The starting design was a 75-residue minibinder of three helices, set against CSEP0359, a putative effector protein from Blumeria. Every structure and outcome described here was computed, and is a plausible estimate rather than a measurement.

Target sequence: MKYFSIAAVALSVVTSASLHITDEGEIFQNGVRRPILNSNFRMSCLENTFYNENQILDFAQKAYRIIENSKSRLDRCTFDPFPKEVLYIYHIGKSQTQATGQISHYMIINFVGQFFAGFYQYQGNEGQVTKLCEFDEGTTFIFPGTLDDSAHSAK

Starting binder: MSLAEVVRRIDEIRERMMQMNFHNPEEAEEIFLEFLDIKRRAEEGDEEAIEEFERLFRRFERFLEEERREAEREQ

Modelled complex:
Amino acid sequence: MKYFSIAAVALSVVTSASLHITDEGEIFQNGVRRPILNSNFRMSCLENTFYNENQILDFAQKAYRIIENSKSRLDRCTFDPFPKEVLYIYHIGKSQTQATGQISHYMIINFVGQFFAGFYQYQGNEGQVTKLCEFDEGTTFIFPGTLDDSAHSAK
Amino acid sequence: MSLAEVVRRIDEIRERMMQMNFHNPEEAEEIFLEFLDIKRRAEEGDEEAIEEFERLFRRFERFLEEERREAEREQ
């Protein structure tokens, strides 16, 4: 079942603060953890559109600088795998196909610039389509007892 | 404590928070956005930022202690 926020649609031009993003691909099944931004990381936002860890870190820093100076300039979202998080979206790129036209790429970060995920949007036949970007098989997620387990061990 | 130290301390707080997950991320954001306001004022030379930093830092320490207690309850 897809959720449509009628209130957000009615005010979307001004208040697109409540974009709701689902994880239909179940990318985040393994404990609601963030991907580790190391040399094994690669994100794909459709065929032939790739972002490595350095690009993501660069974008996250730029997004954080906007939050640091004026938080009202970034739109907010909710993201089902991280329902308690206060999250923002930041435009990171675009691509184009004949089937979809222009595709916009975004990242999801929090108020300190932690990266959570990427997604892309395009206009489909039944309205705007939003889909999560995927991570390469070698991408690692933070788990209890891993590289940053002190923050998670009590869960 | 100097204004330059306030700025450095707030940058360090951001780095610490980037290594954490919060039970109450809304309160975490509220506190951090106040640190950012203090940082901006310190960068502009506002000496009141020093005392305000010290008060906010004590609030932040209490928040972190409550976060630790919430983590223990979930075990």

The binder's first two helices lay over a hydrophobic patch formed by the target's Tyr64, Phe111 and Val112. Binder Phe32 touched all three, Arg14 lay along Tyr64 and Val112 and hydrogen-bonded to the Val112 backbone, and Met17 and Ala28 flanked Phe111. Binder Glu29 rested on target Val86 and Phe111 and hydrogen-bonded to Tyr88. Target Glu68 met binder Leu36 and formed a salt bridge with Lys39, although the binder's like-charged Asp11 was also near.

## Trial 1: positions 22, 29, 71

F22L, E29R and A71M left predicted affinity about level. In a shifted pose, binder Leu22 met target Phe111, and binder Met71 reached target Leu147 and Asp148. Arg29 kept the glutamate's contacts but brought positive charge near target Arg76, so added packing may have offset repulsion. The starting design remained the parent, the best design so far.

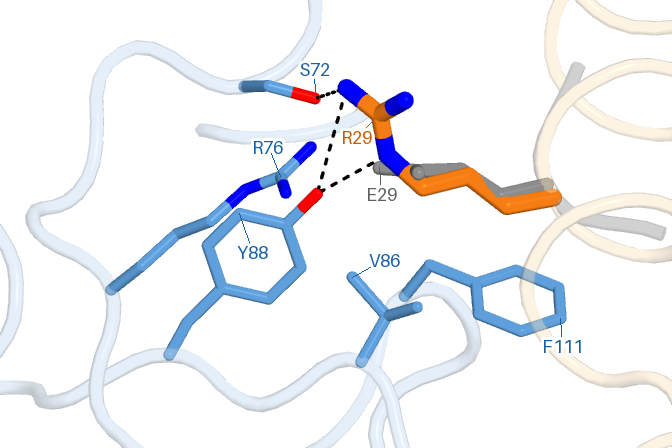
E29R, with the old side chain gray, the new one orange, and target residues including Arg76, Val86, Tyr88 and Phe111 blue. The close-ups each come from a single predicted structure, whose polar contacts are dashed; the discussion ignores those that don't recur across predictions.

## Trial 2: positions 28, 29, 39

With A28Q, E29R and K39Q, the design ranked far worse and could not be placed reliably. Since E29R had been tolerated in other company, suspicion fell on the glutamines: one might crowd target Phe111, and the other removed the charge paired with target Glu68.

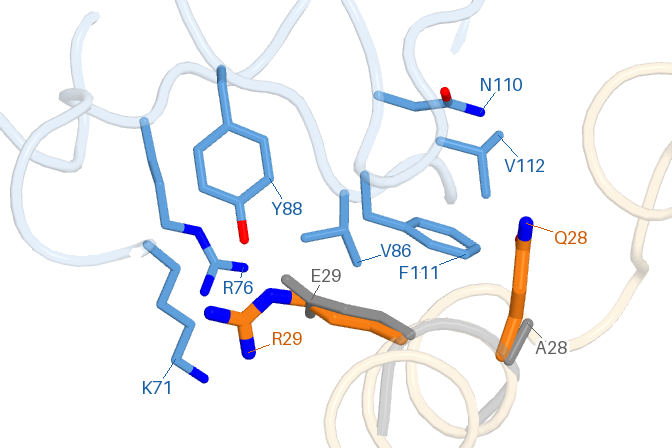
E29R and A28Q laid onto the parent's pose, near target Arg76, Val86, Tyr88 and Phe111.

## Trial 3: positions 14, 36, 75

R14L, L36K and Q75L were predicted to weaken binding greatly, and no dependable pose emerged. Leucine could not reproduce the arginine side chain's hydrogen bond to the target's Val112 backbone. Lysine might seem a natural partner for target Glu68, but it did not rescue this combination.

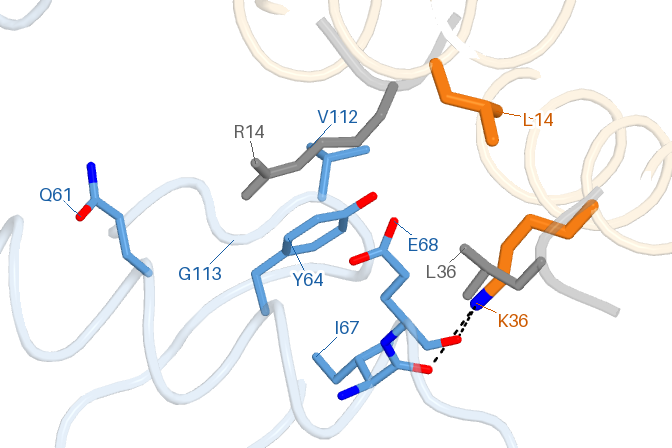
L36K and R14L beside target Tyr64, Ile67, Glu68 and Val112.

## Trial 4: positions 14, 21, 28, 32

After R14E, N21Q, A28I and F32L, predicted affinity fell steeply, leaving the pose uncertain. Binder Asn21 had only grazed the target, whereas the other three residues sat on its hydrophobic patch. Reversing a charge, enlarging an alanine and removing an aromatic ring there probably spoiled the fit.

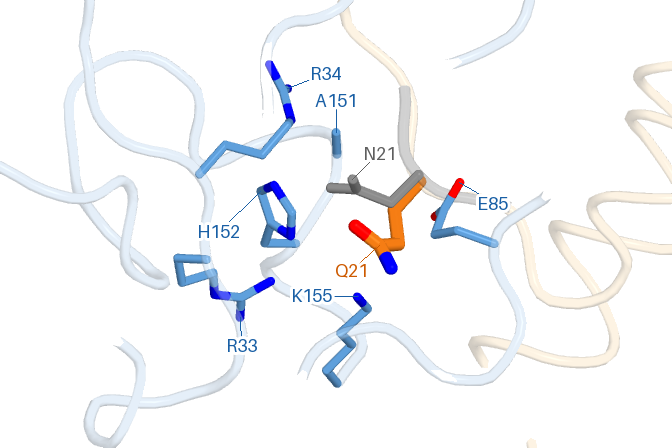
N21Q laid onto the parent's pose, near target Arg33, Arg34 and Glu85.

## Trial 5: positions 25, 36, 39

The variant carrying P25R, L36Y and K39E ranked far worse and had no convincing placement. In the parent, binder Pro25 had rested against target Lys84 and Glu85. The more obvious hazard lay at target Glu68, which would now face a bulky tyrosine and another carboxylate in place of its salt-bridge partner.

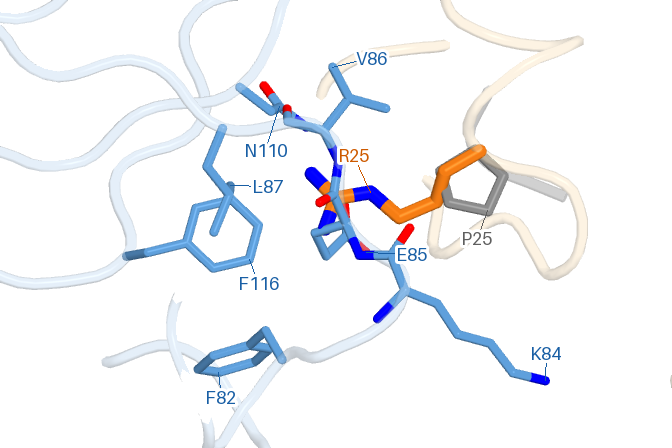
P25R laid onto the parent's pose, near target Lys84, Glu85 and Val86.

## Trial 6: positions 20, 26, 29, 32

M20K, E26L, E29K and F32R brought a large fall in predicted affinity. No trustworthy pose remained to explain it, but F32R put a charge where a ring had covered the target's hydrophobic patch. The set also made the binder more positive near target Arg76 and Lys84.

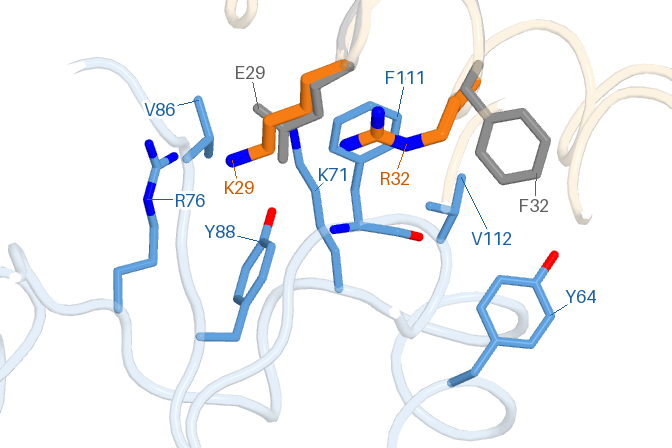
E29K and F32R laid onto the parent's pose, near target Tyr64, Arg76, Phe111 and Val112.

## Trial 7: positions 25, 28, 29

Together, P25V, A28L and E29K ranked far worse, with the binder's position unresolved. Binder Ala28 had met target Phe111 with just a methyl group, and leucine may have been too large, like glutamine and isoleucine earlier. The lost proline and reversed charge could also have contributed.

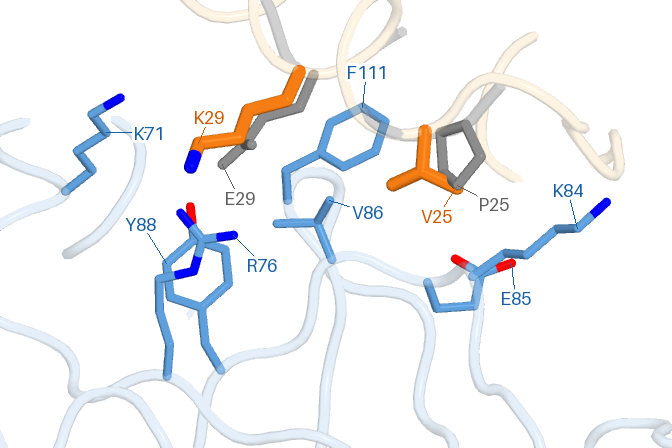
E29K and P25V laid onto the parent's pose, near target Arg76, Lys84, Glu85 and Tyr88.

## Trial 8: positions 22, 26, 33, 39

F22Y, E26D, L33D and K39R were predicted to weaken binding. Binder Tyr22 leaned on target Phe111, and binder Asp33 and Glu29 both paired with target Lys71. Arg39, though still positive, lost the lysine's bridge to target Glu68. The new salt bridges apparently did not repay that loss or the cost of replacing a leucine with a charge.

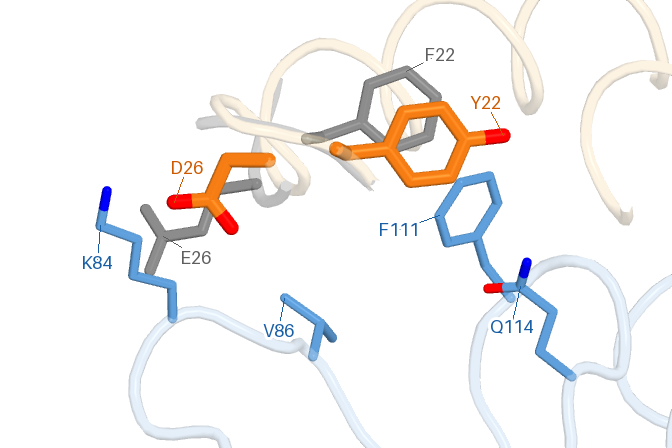
F22Y and E26D beside target Lys84, Val86, Phe111 and Gln114.

## Trial 9: positions 19, 24, 28

With Q19R, N24T and A28G, predicted affinity rose, and this design became the parent. Binder Asn24 had made no lasting contact. In the shifted pose, Thr24 hydrogen-bonded to target Glu85, paired backbone to backbone with Val86, and nestled against Asn110 and Phe111.

Binder Gly28 only brushed target Phe111, so losing the methyl may have let the neighbouring loop settle differently. In that loop, Asn21 gained contacts with target Ile142 and Phe143, His23 bonded to target Glu85, and Pro25 gave up its packing. Binder Arg19 had no steady partner. The contacts pointed to the loop, but no change was tested alone.

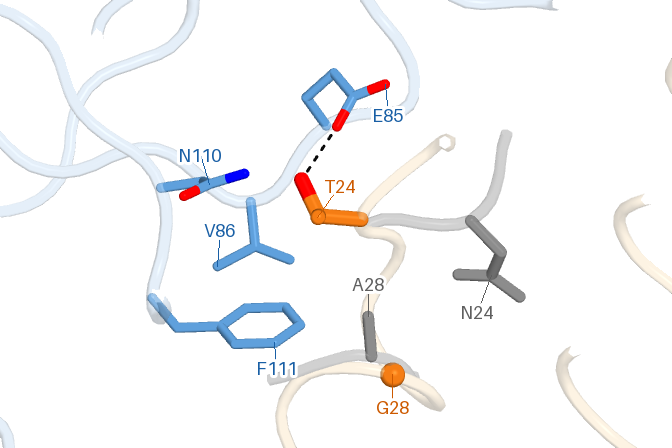
N24T and A28G, with the old binder laid onto the new pose, near target Glu85, Val86, Asn110 and Phe111.

## Trial 10: positions 17, 22, 24, 64

M17R, F22Y, T24N and L64M ranked far worse than the new parent and yielded no reliable pose. Binder Met17 had covered target Phe111 and Val112, a nonpolar surface poorly suited to a charged group. Removing the well-connected Thr24 may have added to the damage.

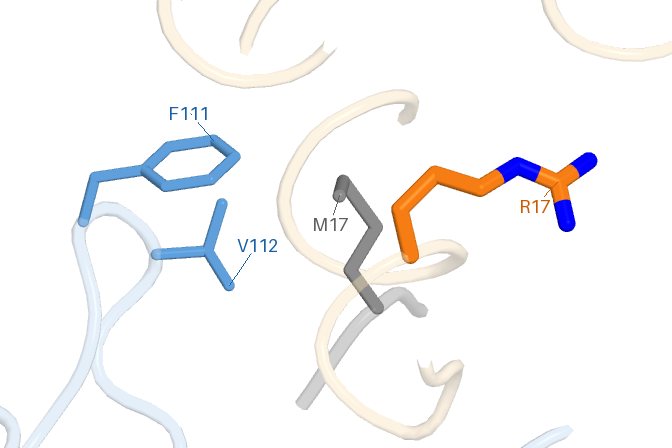
M17R beside target Phe111 and Val112.

## Trial 11: positions 22, 28, 29, 36

F22W, G28A, E29D and L36M sharply lowered predicted affinity, and the placement became doubtful. Binder Glu29 by now formed a salt bridge with target Arg76 as well as its bond to Tyr88, and a shorter aspartate might not reach both. The other changes altered side chains facing target Leu147, Phe111 and Glu68, so the cause stayed open.

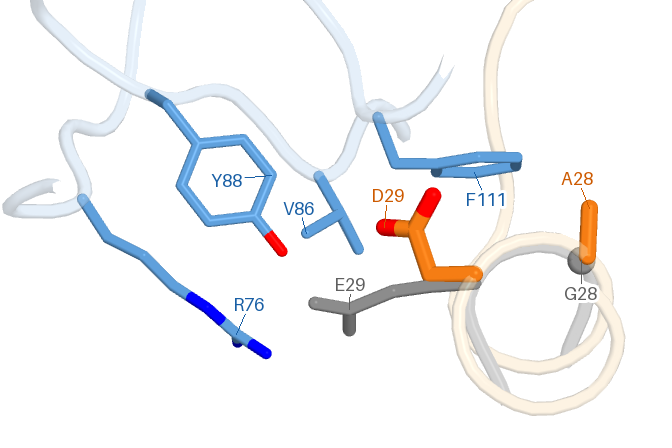
E29D and G28A laid onto the parent's pose, near target Arg76, Val86, Tyr88 and Phe111.

## Trial 12: positions 20, 24, 64

The combination of M20Y, T24R and L64V ranked worse. As the pose shifted, binder Tyr20 kept a backbone bond to target Gln114 and lay against Leu147. Binder Arg24 held none of the threonine's contacts, and His23 lost its bond to target Glu85. This loosening of the loop was the likeliest cause.

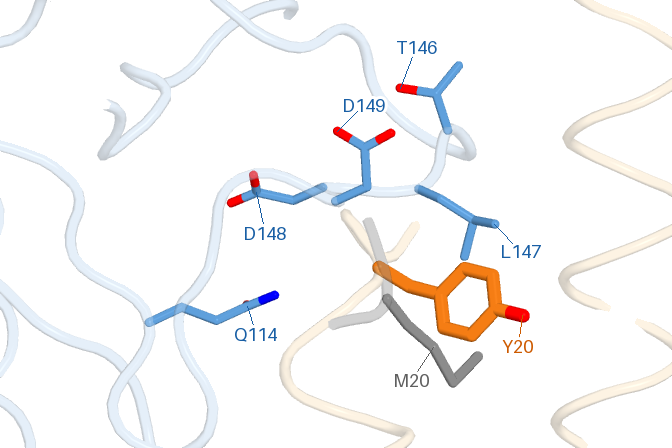
M20Y beside target Gln114, Leu147 and Asp148.

## Trial 13: positions 14, 20, 36

R14L, M20K and L36H were predicted to weaken binding severely, and no clear pose was found. As in trial 3, the binder gave up both Arg14 and Leu36, which suggested that their contacts around target Tyr64, Val112 and Glu68 still mattered.

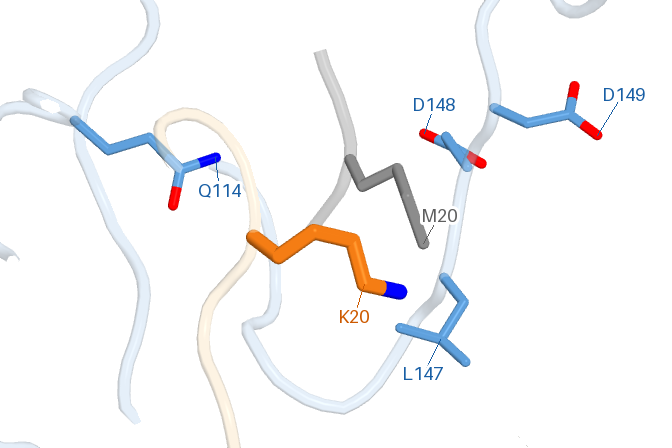
M20K laid onto the parent's pose, near target Gln114, Leu147, Asp148 and Asp149.

## Trial 14: positions 18, 23, 25, 66

M18A, H23L, P25N and E66R were predicted to strengthen binding, and all four passed into the next parent. Binder Ala18 kept its backbone bond to target Gln114 but no longer reached Val112 or Gly113. Leu23 lost the histidine's contacts with target Glu85 and Pro144, while binder Asn25 stayed marginal and Arg66 made no steady contact.

The pose shifted, giving binder Arg40 a hydrogen bond to the target's Glu68 backbone and costing binder Met17 and Met20 their bonds to target Gln114. These contacts, mostly losses, did not explain the gain.

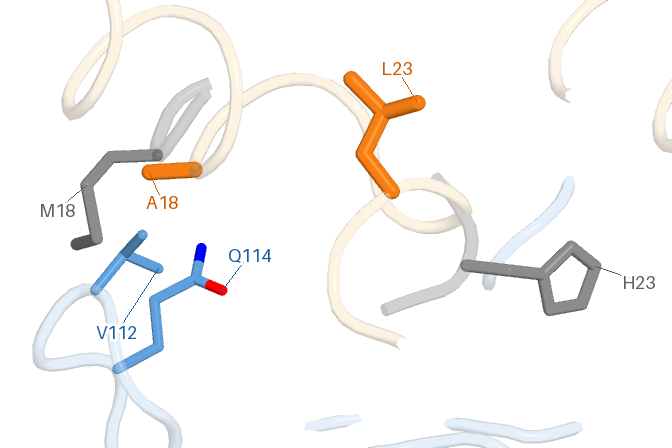
M18A and H23L, with the old binder laid onto the new pose, near target Val112 and Gln114.

## Trial 15: positions 21, 24, 28, 48

With N21R, T24N, G28A and E48D, the design ranked far worse. Yet binder Asn24 kept the bonds to target Glu85 and Val86, Arg21 reached target Pro144, and Ala28 pressed on target Phe111. Binder Asp48 stayed clear of the interface. The restored methyl may have strained a pose adopted with glycine, but the contacts offered no clear explanation.

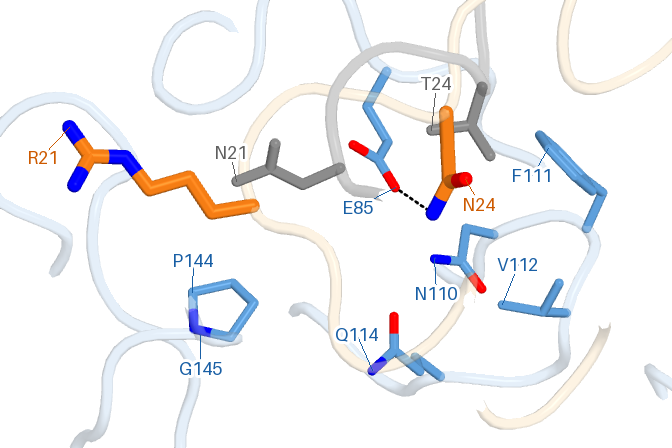
T24N and N21R beside target Glu85, Asn110, Phe111 and Pro144.

## Trial 16: positions 24, 47, 48, 60

T24Q, E47L, E48R and F60Y left the ranking essentially unchanged, and the parent was kept. Binder Gln24 preserved the backbone pairing with target Val86 and the contact with Phe111, trading a hydrogen bond to Glu85 for bonds to Asn110 and Gln114. That looked like an even exchange, since the three changes in the third helix did not engage the target.

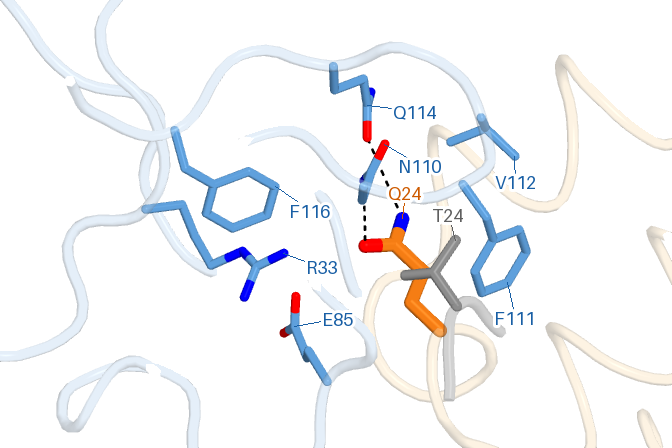
T24Q beside target Glu85, Asn110, Phe111 and Gln114.

## Trial 17: positions 14, 25, 29, 39

After R14I, N25K, E29M and K39R, predicted affinity dropped heavily and the binder could not be positioned with confidence. Isoleucine and methionine could offer nonpolar surface, but neither could replace the polar links from binder Arg14 to the target's Val112 backbone, or from binder Glu29 to target Arg76 and Tyr88. Those losses probably contributed.

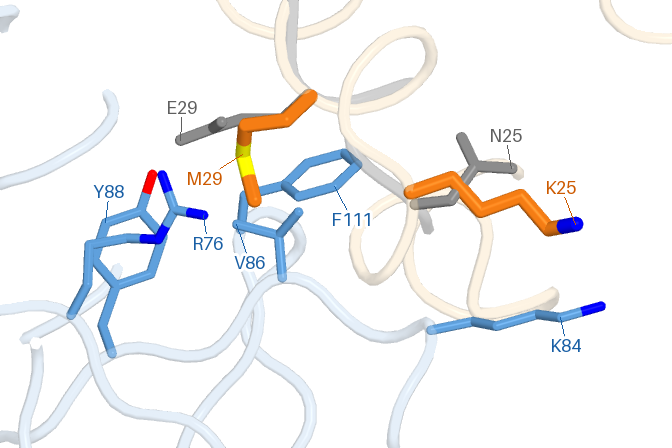
E29M and N25K laid onto the parent's pose, near target Arg76, Lys84, Val86 and Tyr88.

## Trial 18: positions 19, 36, 74

R19K, L36M and E74Q ranked far worse, conservative as they looked. Binder Lys19 met target Asp149 instead of Ser153, binder Met36 kept target Glu68 but lost Ile67, and binder Gln74 gave up a salt bridge with target Lys84. The binder's unchanged Arg14 also left target Val112 to pair with Glu68. Small changes at the edges thus appeared to disturb a central contact.

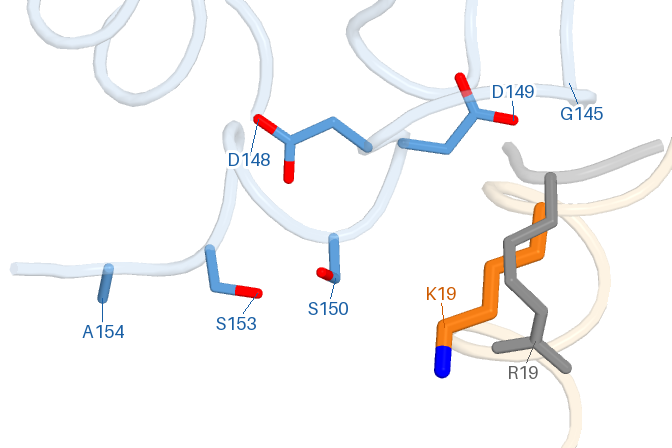
R19K beside target Asp148, Asp149 and Ser153.

## What the target asked of a binder

The best design came from trial 14 and ranked far better than the start, with a confidently predicted interface. It carried Q19R, N24T and A28G, followed by M18A, H23L, P25N and E66R.

Final binder: MSLAEVVRRIDEIRERMARMNFLTNEEGEEIFLEFLDIKRRAEEGDEEAIEEFERLFRRFERFLERERREAEREQ

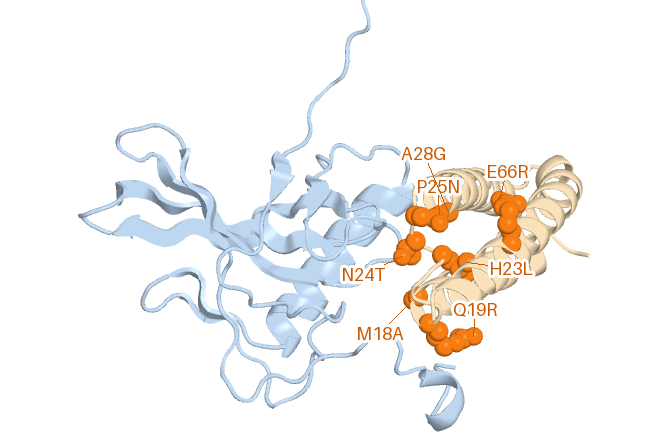
The final complex, with the target pale blue, the binder pale orange, and side chains that differ from the start as orange spheres.

The predictions favored covering the target's Tyr64, Phe111 and Val112 with an aromatic ring at binder position 32, a nonpolar chain at 17, and an arginine at 14 that also bonded to the target backbone. Beside these, they favored glycine at 28 and a neutral polar residue at 24, threonine or glutamine, whose backbone paired with target Val86.

Around that centre, the preferred binder set Leu36 against target Ile67 and Glu68, with Lys39 bridging to the latter. Its Glu26 and Glu29 answered target Arg76, and its Glu74 answered target Lys84, although arginine at 29 had been tolerated once on the starting design.

The predictions disfavored every set that replaced binder Arg14, Phe32, Leu36 or Lys39, even with a similar residue. The same held for bulk at 28, arginine at 17 or 24, and a return to Asn24 or Ala28 once the loop had engaged. Because changes always came in groups, each of these preferences remained an inference.